# Editing a minibinder against Trichinella prefoldin subunit 6

The target was probable prefoldin subunit 6 from Trichinella, or possibly one domain of it. The site combined two helical stretches with the strands and loops between them. The binder was an 80-residue miniprotein.

Target sequence: MGDSSKQLKERLELEILKLQNIQNDIKKQARVRQQVETQYTENHFALEELNLLTDQTVIYKMIGPVLVKHSLAEAKSTITKRLEFIDQEKKRLDDALENTKNEILTQKDKINSLQSKLSGTTAD

Starting binder: GDYEVEVELAGDIAFVRLIDENGKVTVFMFEADDPDDKITAEQLEEFFEAAIELFGPNNPALQRLLRALMREQIEELRNQ

Predicted complex (target, then binder):
Amino acid sequence: MGDSSKQLKERLELEILKLQNIQNDIKKQARVRQQVETQYTENHFALEELNLLTDQTVIYKMIGPVLVKHSLAEAKSTITKRLEFIDQEKKRLDDALENTKNEILTQKDKINSLQSKLSGTTAD
Amino acid sequence: GDYEVEVELAGDIAFVRLIDENGKVTVFMFEADDPDDKITAEQLEEFFEAAIELFGPNNPALQRLLRALMREQIEELRNQ
């Protein structure tokens, strides 16, 4: 009988450690999300600068060791495709953040249940 | 003639604008190798080699471009 109370206390400590790890994970995910947001803003600014140029502007793009002549439309397309890729990364990170939030909620419920069992509290 | 050189760094993309005395703009565009890093010294060296082949080594616009990019690189190192 007393050994089961010791086993519950040990289990509670393990579940609390798991919660701390999940909370550290969400902090890392949020930091990466902010970095991706900064990258999006910078590329969006580059596209805005290209929109100020005329079709008569000569553009060269560096491909490997060679400068290749590009149209303004091709240059805008390059940045637009980069923005689409970065936006998909933002969506994946937002989904991961939501999943980790749900893990935190589930882990907190597990800890609350173990605390109730350890205290011997009956539901009223 | 006289050229104006403008360098714009937008994270992992760099634009270099050469503006001639008539206001005609030529734009060079290149990407950093690592999206988390800015333009590296190696990338600048590759750009200069390509620009030398395009304009020739004694072109005054190339010399202004070199000075502008070297100043930008020195300021970045001081901010580290």

None of these binders was made or assayed, so every structure and every effect on binding is a computed prediction. Each mutant was built from the best design so far, called the reference, and compared with it. All edits were to the binder.

## E to D at position 8, V to A at 25, P to Y at 35, K to R at 38

These edits, two in strands and two in a loop, left predicted binding about the same. Neither the starting design nor the mutant could be placed reliably on the target, so there were no contacts to interpret. The starting design remained the reference.

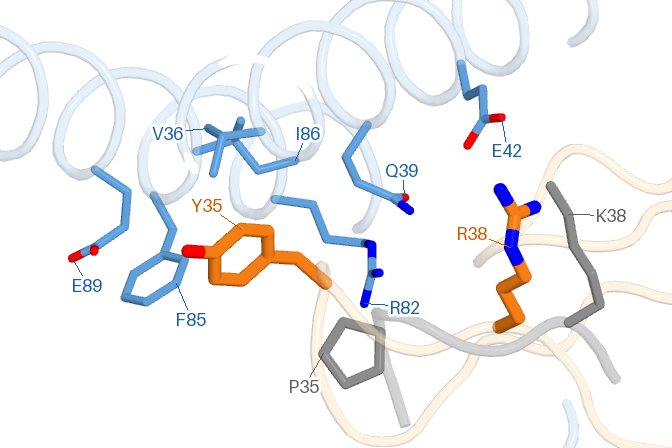
The edits P to Y at 35 and K to R at 38 with target Q39, E42, R82 and F85, showing old side chains in gray, new ones in orange and target residues in blue. Each close-up shows one of several predicted models, with close polar atoms joined by dashes; the description keeps to bonds found in a majority of the models.

## P to A at position 35

With alanine replacing this loop proline, predicted binding was essentially unchanged. The binder's placement stayed uncertain, and the edit was not kept.

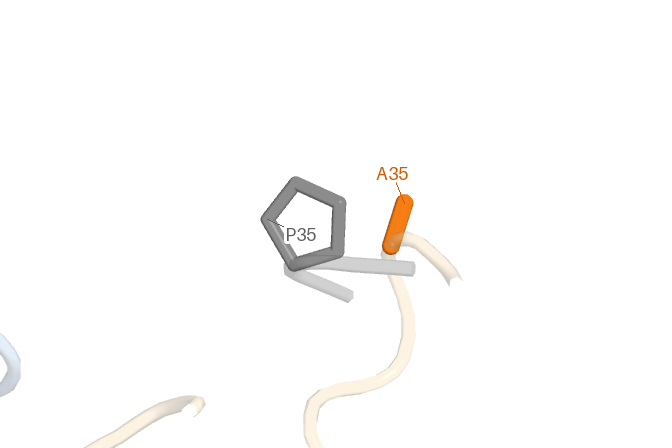
P to A at 35, with the old binder laid onto the new pose and no target residue near enough to draw.

## E to S at position 46

Removing this charge from the binder's first helix made no clear difference to predicted binding. Again no dependable complex emerged, and the reference stood.

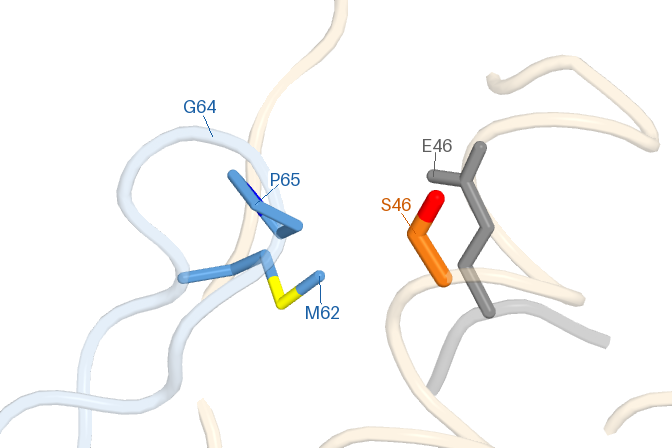
E to S at 46, with target M62, G64 and P65.

## A to Y at position 10

With tyrosine in the first strand, the mutant was predicted to bind more tightly, and it took up a well-defined position. Binder Y10 lay against target E42, F45, A46 and E49 and hydrogen-bonded to E49. A broad ring can cover successive turns of a helix, as a methyl group cannot, and probably anchored the binder in this way. The mutant became the reference.

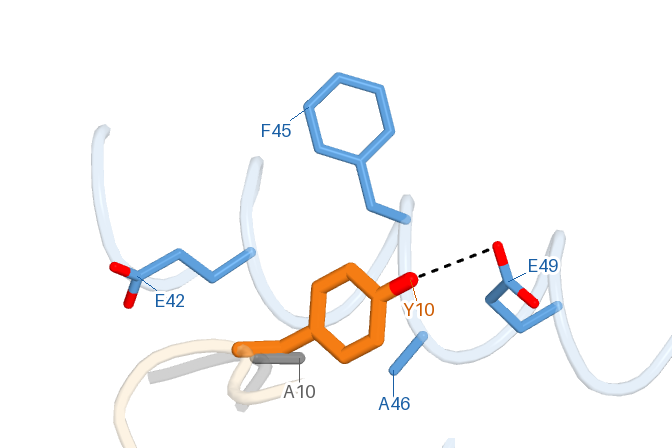
A to Y at 10, with target E42, F45, A46 and E49.

## Y to A at position 10, R to K at 17, V to I at 27, D to N at 36

Predicted binding was weaker with these four edits. Binder A10 still touched target E42 and made a backbone hydrogen bond to N43, but the ring's contacts with F45, A46 and E49 were gone. Binder K17 preserved the salt bridge to target E49, I27 preserved the backbone pairing with target V58 and Y60, and N36 lost a marginal contact with target Q39. Losing the ring was the likeliest cause, though it was not isolated here. None of the edits was kept.

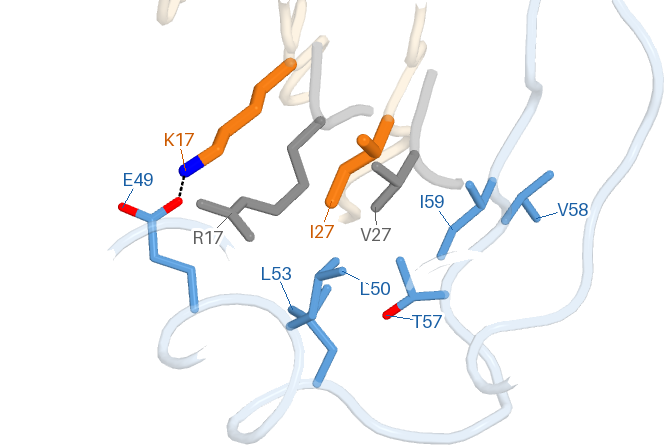
V to I at 27 and R to K at 17, with target E49, L53, T57 and V58.

## Y to S at position 10

Serine alone reduced predicted binding. It rested only on target E42, giving up the packing on F45, A46 and E49 and the hydrogen bond. A hydroxyl on so short a side chain apparently could not replace tyrosine's reach and surface. Y10 stayed.

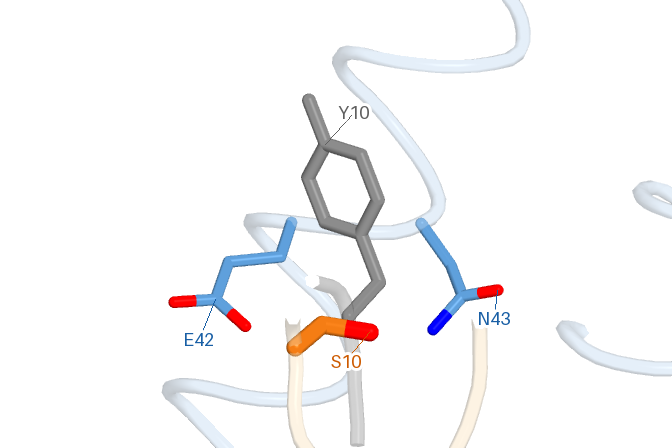
Y to S at 10, with target E42 and N43 and the old binder laid onto the new pose.

## D to L at position 12

This loop mutant was predicted to bind much more weakly and could no longer be placed with confidence. Binder D12 had formed a hydrogen bond to target N43 and a salt bridge to target R82, linking the two helical stretches. Leucine can form neither, which probably explained the loss. D12 was retained.

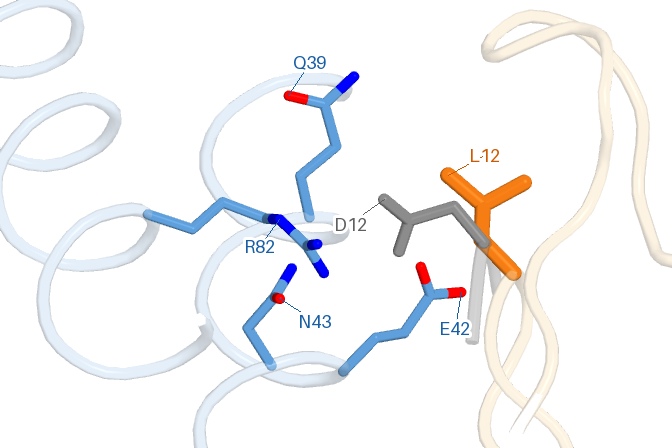
D to L at 12, with target Q39, E42, N43 and R82.

## D to E at position 12, E to T at 31, A to V at 50, A to R at 51

Together these edits weakened predicted binding. Binder E12 kept the bonds to target N43 and R82 and reached Q39, but its charge came close to target E42. Binder T31 gave up salt bridges to target K61 and R82.

In the binder's helix, V50 lost alanine's packing on target M62 and L67, R51 reached target P65, and L54 came off target Y60 and L67. Repulsion, lost bridges or poorer helix packing could each have contributed. The mutant was dropped.

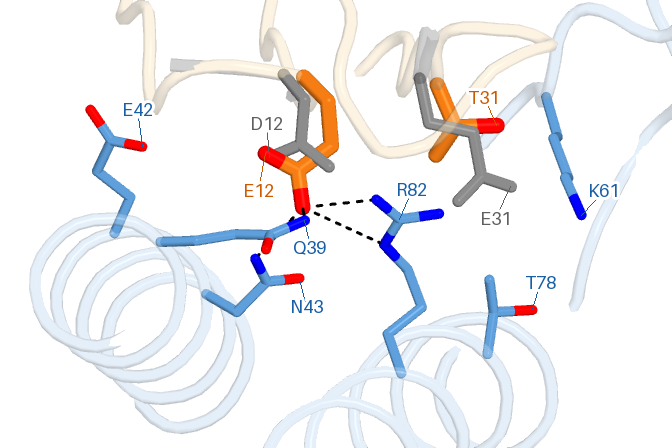
D to E at 12 and E to T at 31, with target E42, N43, K61 and R82.

## F to L at position 30

Leucine at this third-strand position improved predicted binding. Both side chains packed against target M62, so the contacts did not explain the gain. The smaller leucine may simply have fitted better beside the methionine. This mutant became the reference.

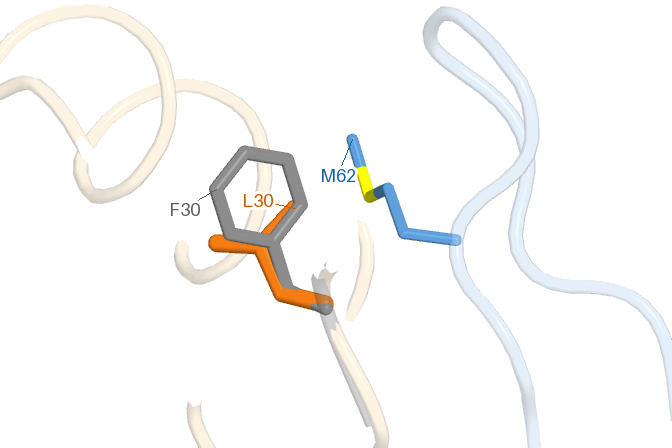
F to L at 30, with target M62.

## E to Q at position 8, Y to N at 10, V to Y at 27, M to W at 29

Predicted binding fell sharply with this combination. Binder Q8 removed a negative charge near target E49, but N10 only grazed target E42. Binder Y27 and W29 kept their backbone pairing with the target strand. Y27 added contacts with target E49, while W29 traded target I79 for H70. Binder D12 also lost its hydrogen bond to target N43.

The result agreed with the earlier losses of Y10, although the bulkier strand residues may have shared the cost. The reference was unchanged.

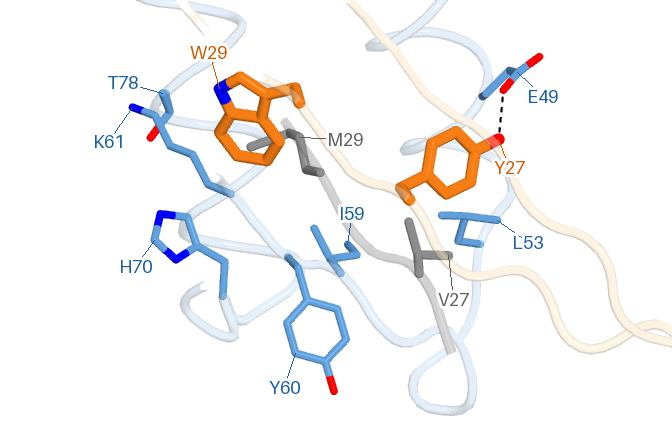
M to W at 29 and V to Y at 27, with target E49, L53, K61, H70 and T78.

## I to G at position 13, F to W at 28, D to A at 36, A to F at 50

This mutant was predicted to bind far more weakly, and no reliable placement remained. In the reference, binder I13 had packed against target A46, I79 and R82, F28 against target Y60 and L67, and A50 against target M62 and L67. Binder D36 had only brushed target Q39. Glycine may have left a cavity, or the larger rings may have crowded the target's strands, but the effects could not be separated. The mutant was discarded.

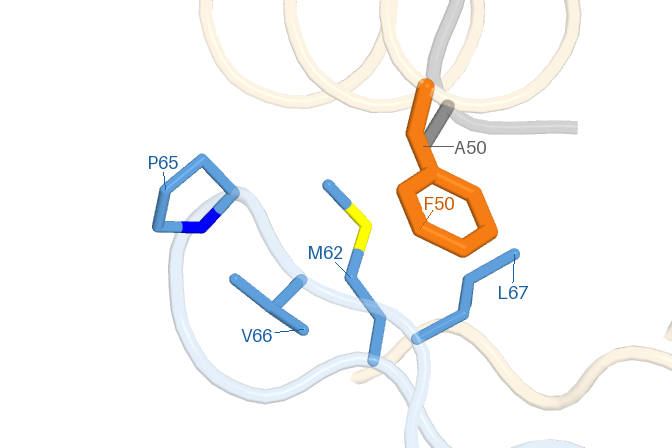
A to F at 50, with target M62, P65, V66 and L67.

## F to Y at position 28, A to G at 51

Predicted binding was much weaker for this pair. Binder Y28 still lay on target Y60 and L67, and G51, like alanine, scarcely reached L67. Binder F55 lost contact with target Y60, but the contacts explained little of so large a drop. A poorly accommodated hydroxyl or a helix loosened by glycine were both possible causes. Neither edit was kept.

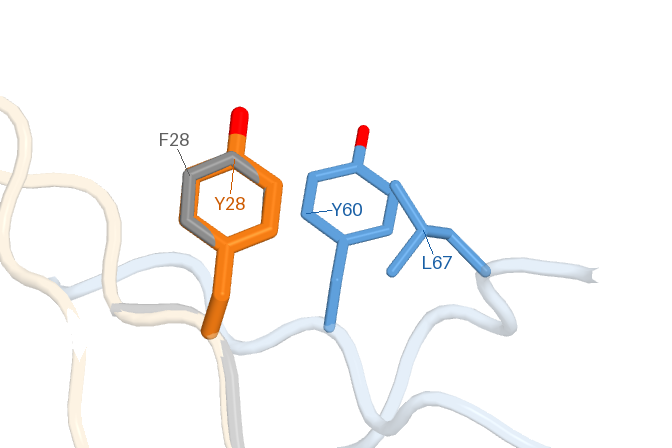
F to Y at 28, with target Y60 and L67.

## A to G at position 50

Glycine at this helix position left predicted binding about level. The packing on target M62 and L67 dwindled to a slight touch on L67, suggesting that the methyl group contributed little. The reference kept A50.

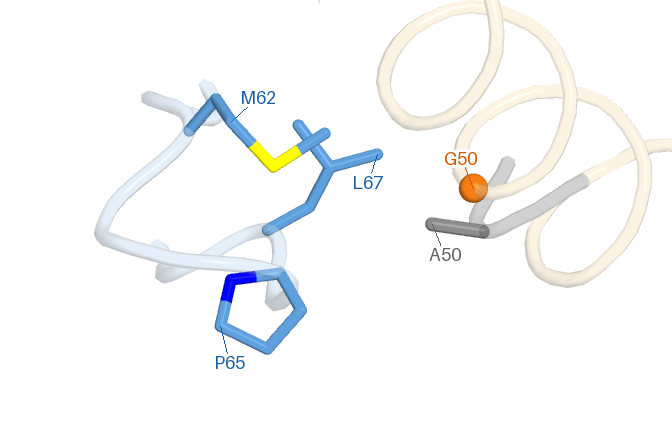
A to G at 50, with target M62, P65 and L67.

## A to Q at position 50

Predicted binding was also essentially unchanged with glutamine. Binder Q50 left target M62, packed on P65 and L67, and hydrogen-bonded to the backbone of P65. Binder E46 gained contacts with target M62 and P65. The added contacts brought no net predicted benefit, and the edit was not adopted.

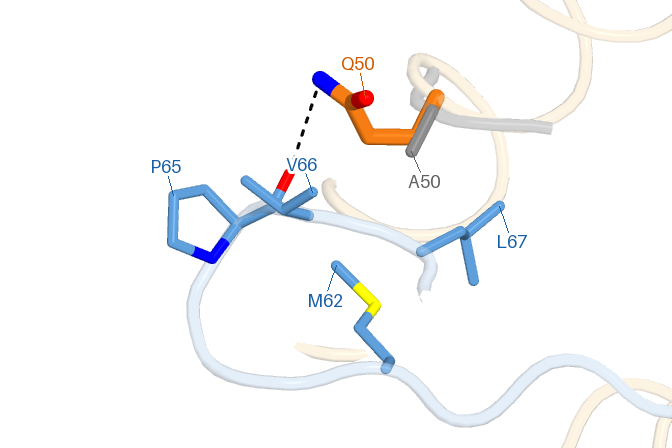
A to Q at 50, with target M62, P65, V66 and L67.

## V to S at position 27

Serine in the third strand greatly reduced predicted binding. Binder V27 had packed on target L53 and T57 while its backbone paired with V58 and Y60. S27 kept only the backbone bond to Y60, and neighboring binder T26 lost contact with target V58. Valine is nonpolar and favors strand geometry, so it probably helped hold the two strands together. V27 stayed.

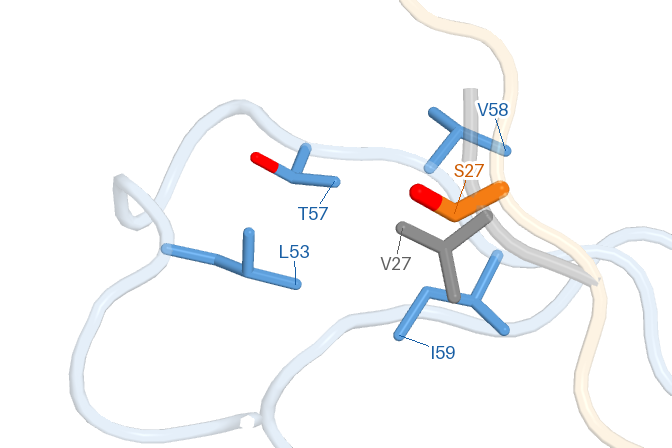
V to S at 27, with target L53, T57, V58 and I59.

## R to K at position 17, V to I at 25

With both edits, the mutant was predicted to bind more tightly. Binder K17 maintained the salt bridge to target E49. Where V25 had touched only target T57, I25 also reached L53 and made a backbone hydrogen bond with V58. Meanwhile, binder V27 lost its packing on target L53 and T57, and Y10 lost its hydrogen bond to target E49.

Longer strand pairing was a plausible source of the gain, but neither edit was tried alone. Both were carried forward.

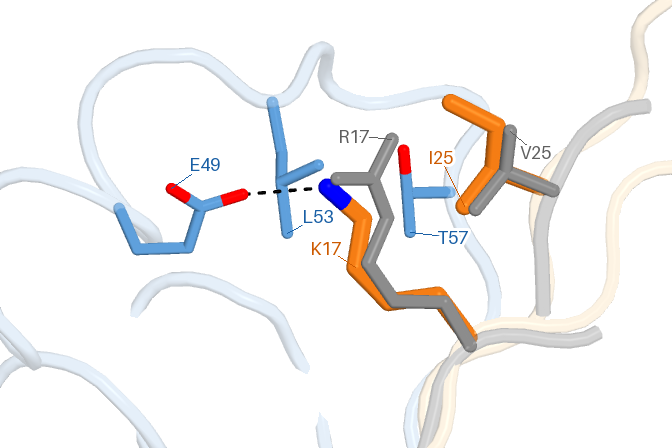
V to I at 25 and R to K at 17, with target E49, L53 and T57.

## F to I at position 15, E to I at 31, D to A at 36, F to L at 47

These four edits strengthened predicted binding. Binder I15 stayed on target A46 and E49 but left L50, and binder L47 stayed on target M62 but left L67. Binder I31 exchanged salt bridges with target K61 and R82 for packing on R82, while A36 removed a negative charge near target E89. Elsewhere, binder V27 gained contact with target I59, and M29 shifted from target I79 to K61.

Smaller nonpolar side chains and less repulsion may have let the surfaces settle together, though no single edit could be credited. The mutant became the reference.

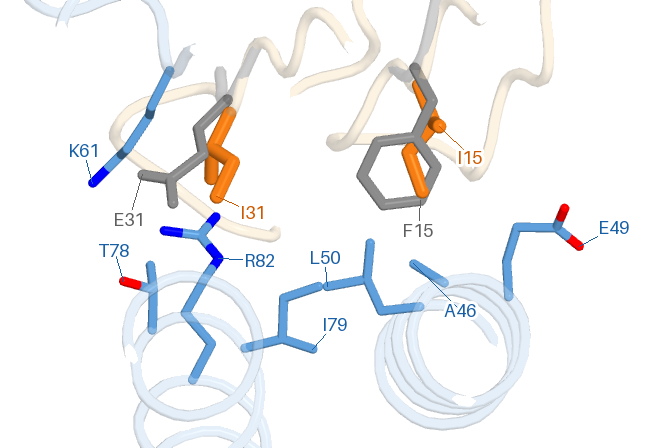
F to I at 15 and E to I at 31, with target A46, E49, K61 and R82.

## A to T at position 32

Threonine in this loop had no clear effect on predicted binding. The hydrogen bond to target R82 came from the binder's backbone and survived the edit, which probably explained the tolerance. A32 was retained.

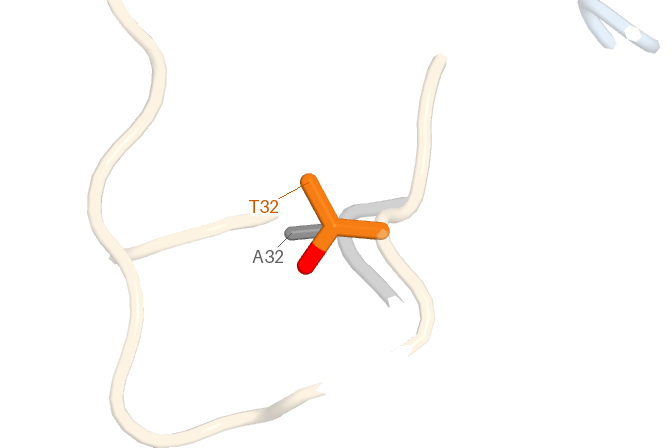
A to T at 32, with no target residue near enough to draw.

## What the predictions favored for this target

The best design was the mutant that added I15, I31, A36 and L47 to the earlier Y10, L30, K17 and I25. It had a confidently modelled interface and was predicted to bind far more tightly than the start.

Final binder: GDYEVEVELYGDIAIVKLIDENGKITVFMLIADDPADKITAEQLEELFEAAIELFGPNNPALQRLLRALMREQIEELRNQ

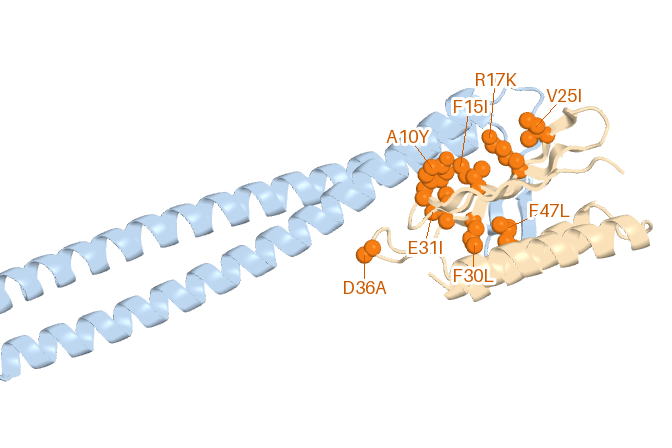
The final complex, with the target in pale blue, the binder in pale orange and the side chains that differ from the start as orange spheres.

Along the target's helices, the predictions favored tyrosine at binder position 10, covering target E42, F45, A46 and E49, and aspartate at 12, linking target N43 and R82. Nonpolar binder I13 and I15 packed nearby, and a positive charge at 17 met target E49.

Along the target's strand, they favored backbone pairing of binder V27 and M29 with target V58, Y60 and M62, supported by a branched nonpolar side chain at 27. Binder F28 covered target Y60 and L67, and leucine at 30 suited target M62. Isoleucine at 25 and 31, leucine at 47 and alanine at 36 were favored only as parts of combinations. Binder positions 32 and 50 tolerated the single edits tried.

The clearest things to avoid were a small side chain at binder position 10, a nonpolar one at 12 and a small polar one at 27. Enlarging the side chains at 27 to 29 also accompanied weaker predicted binding, though always alongside other edits.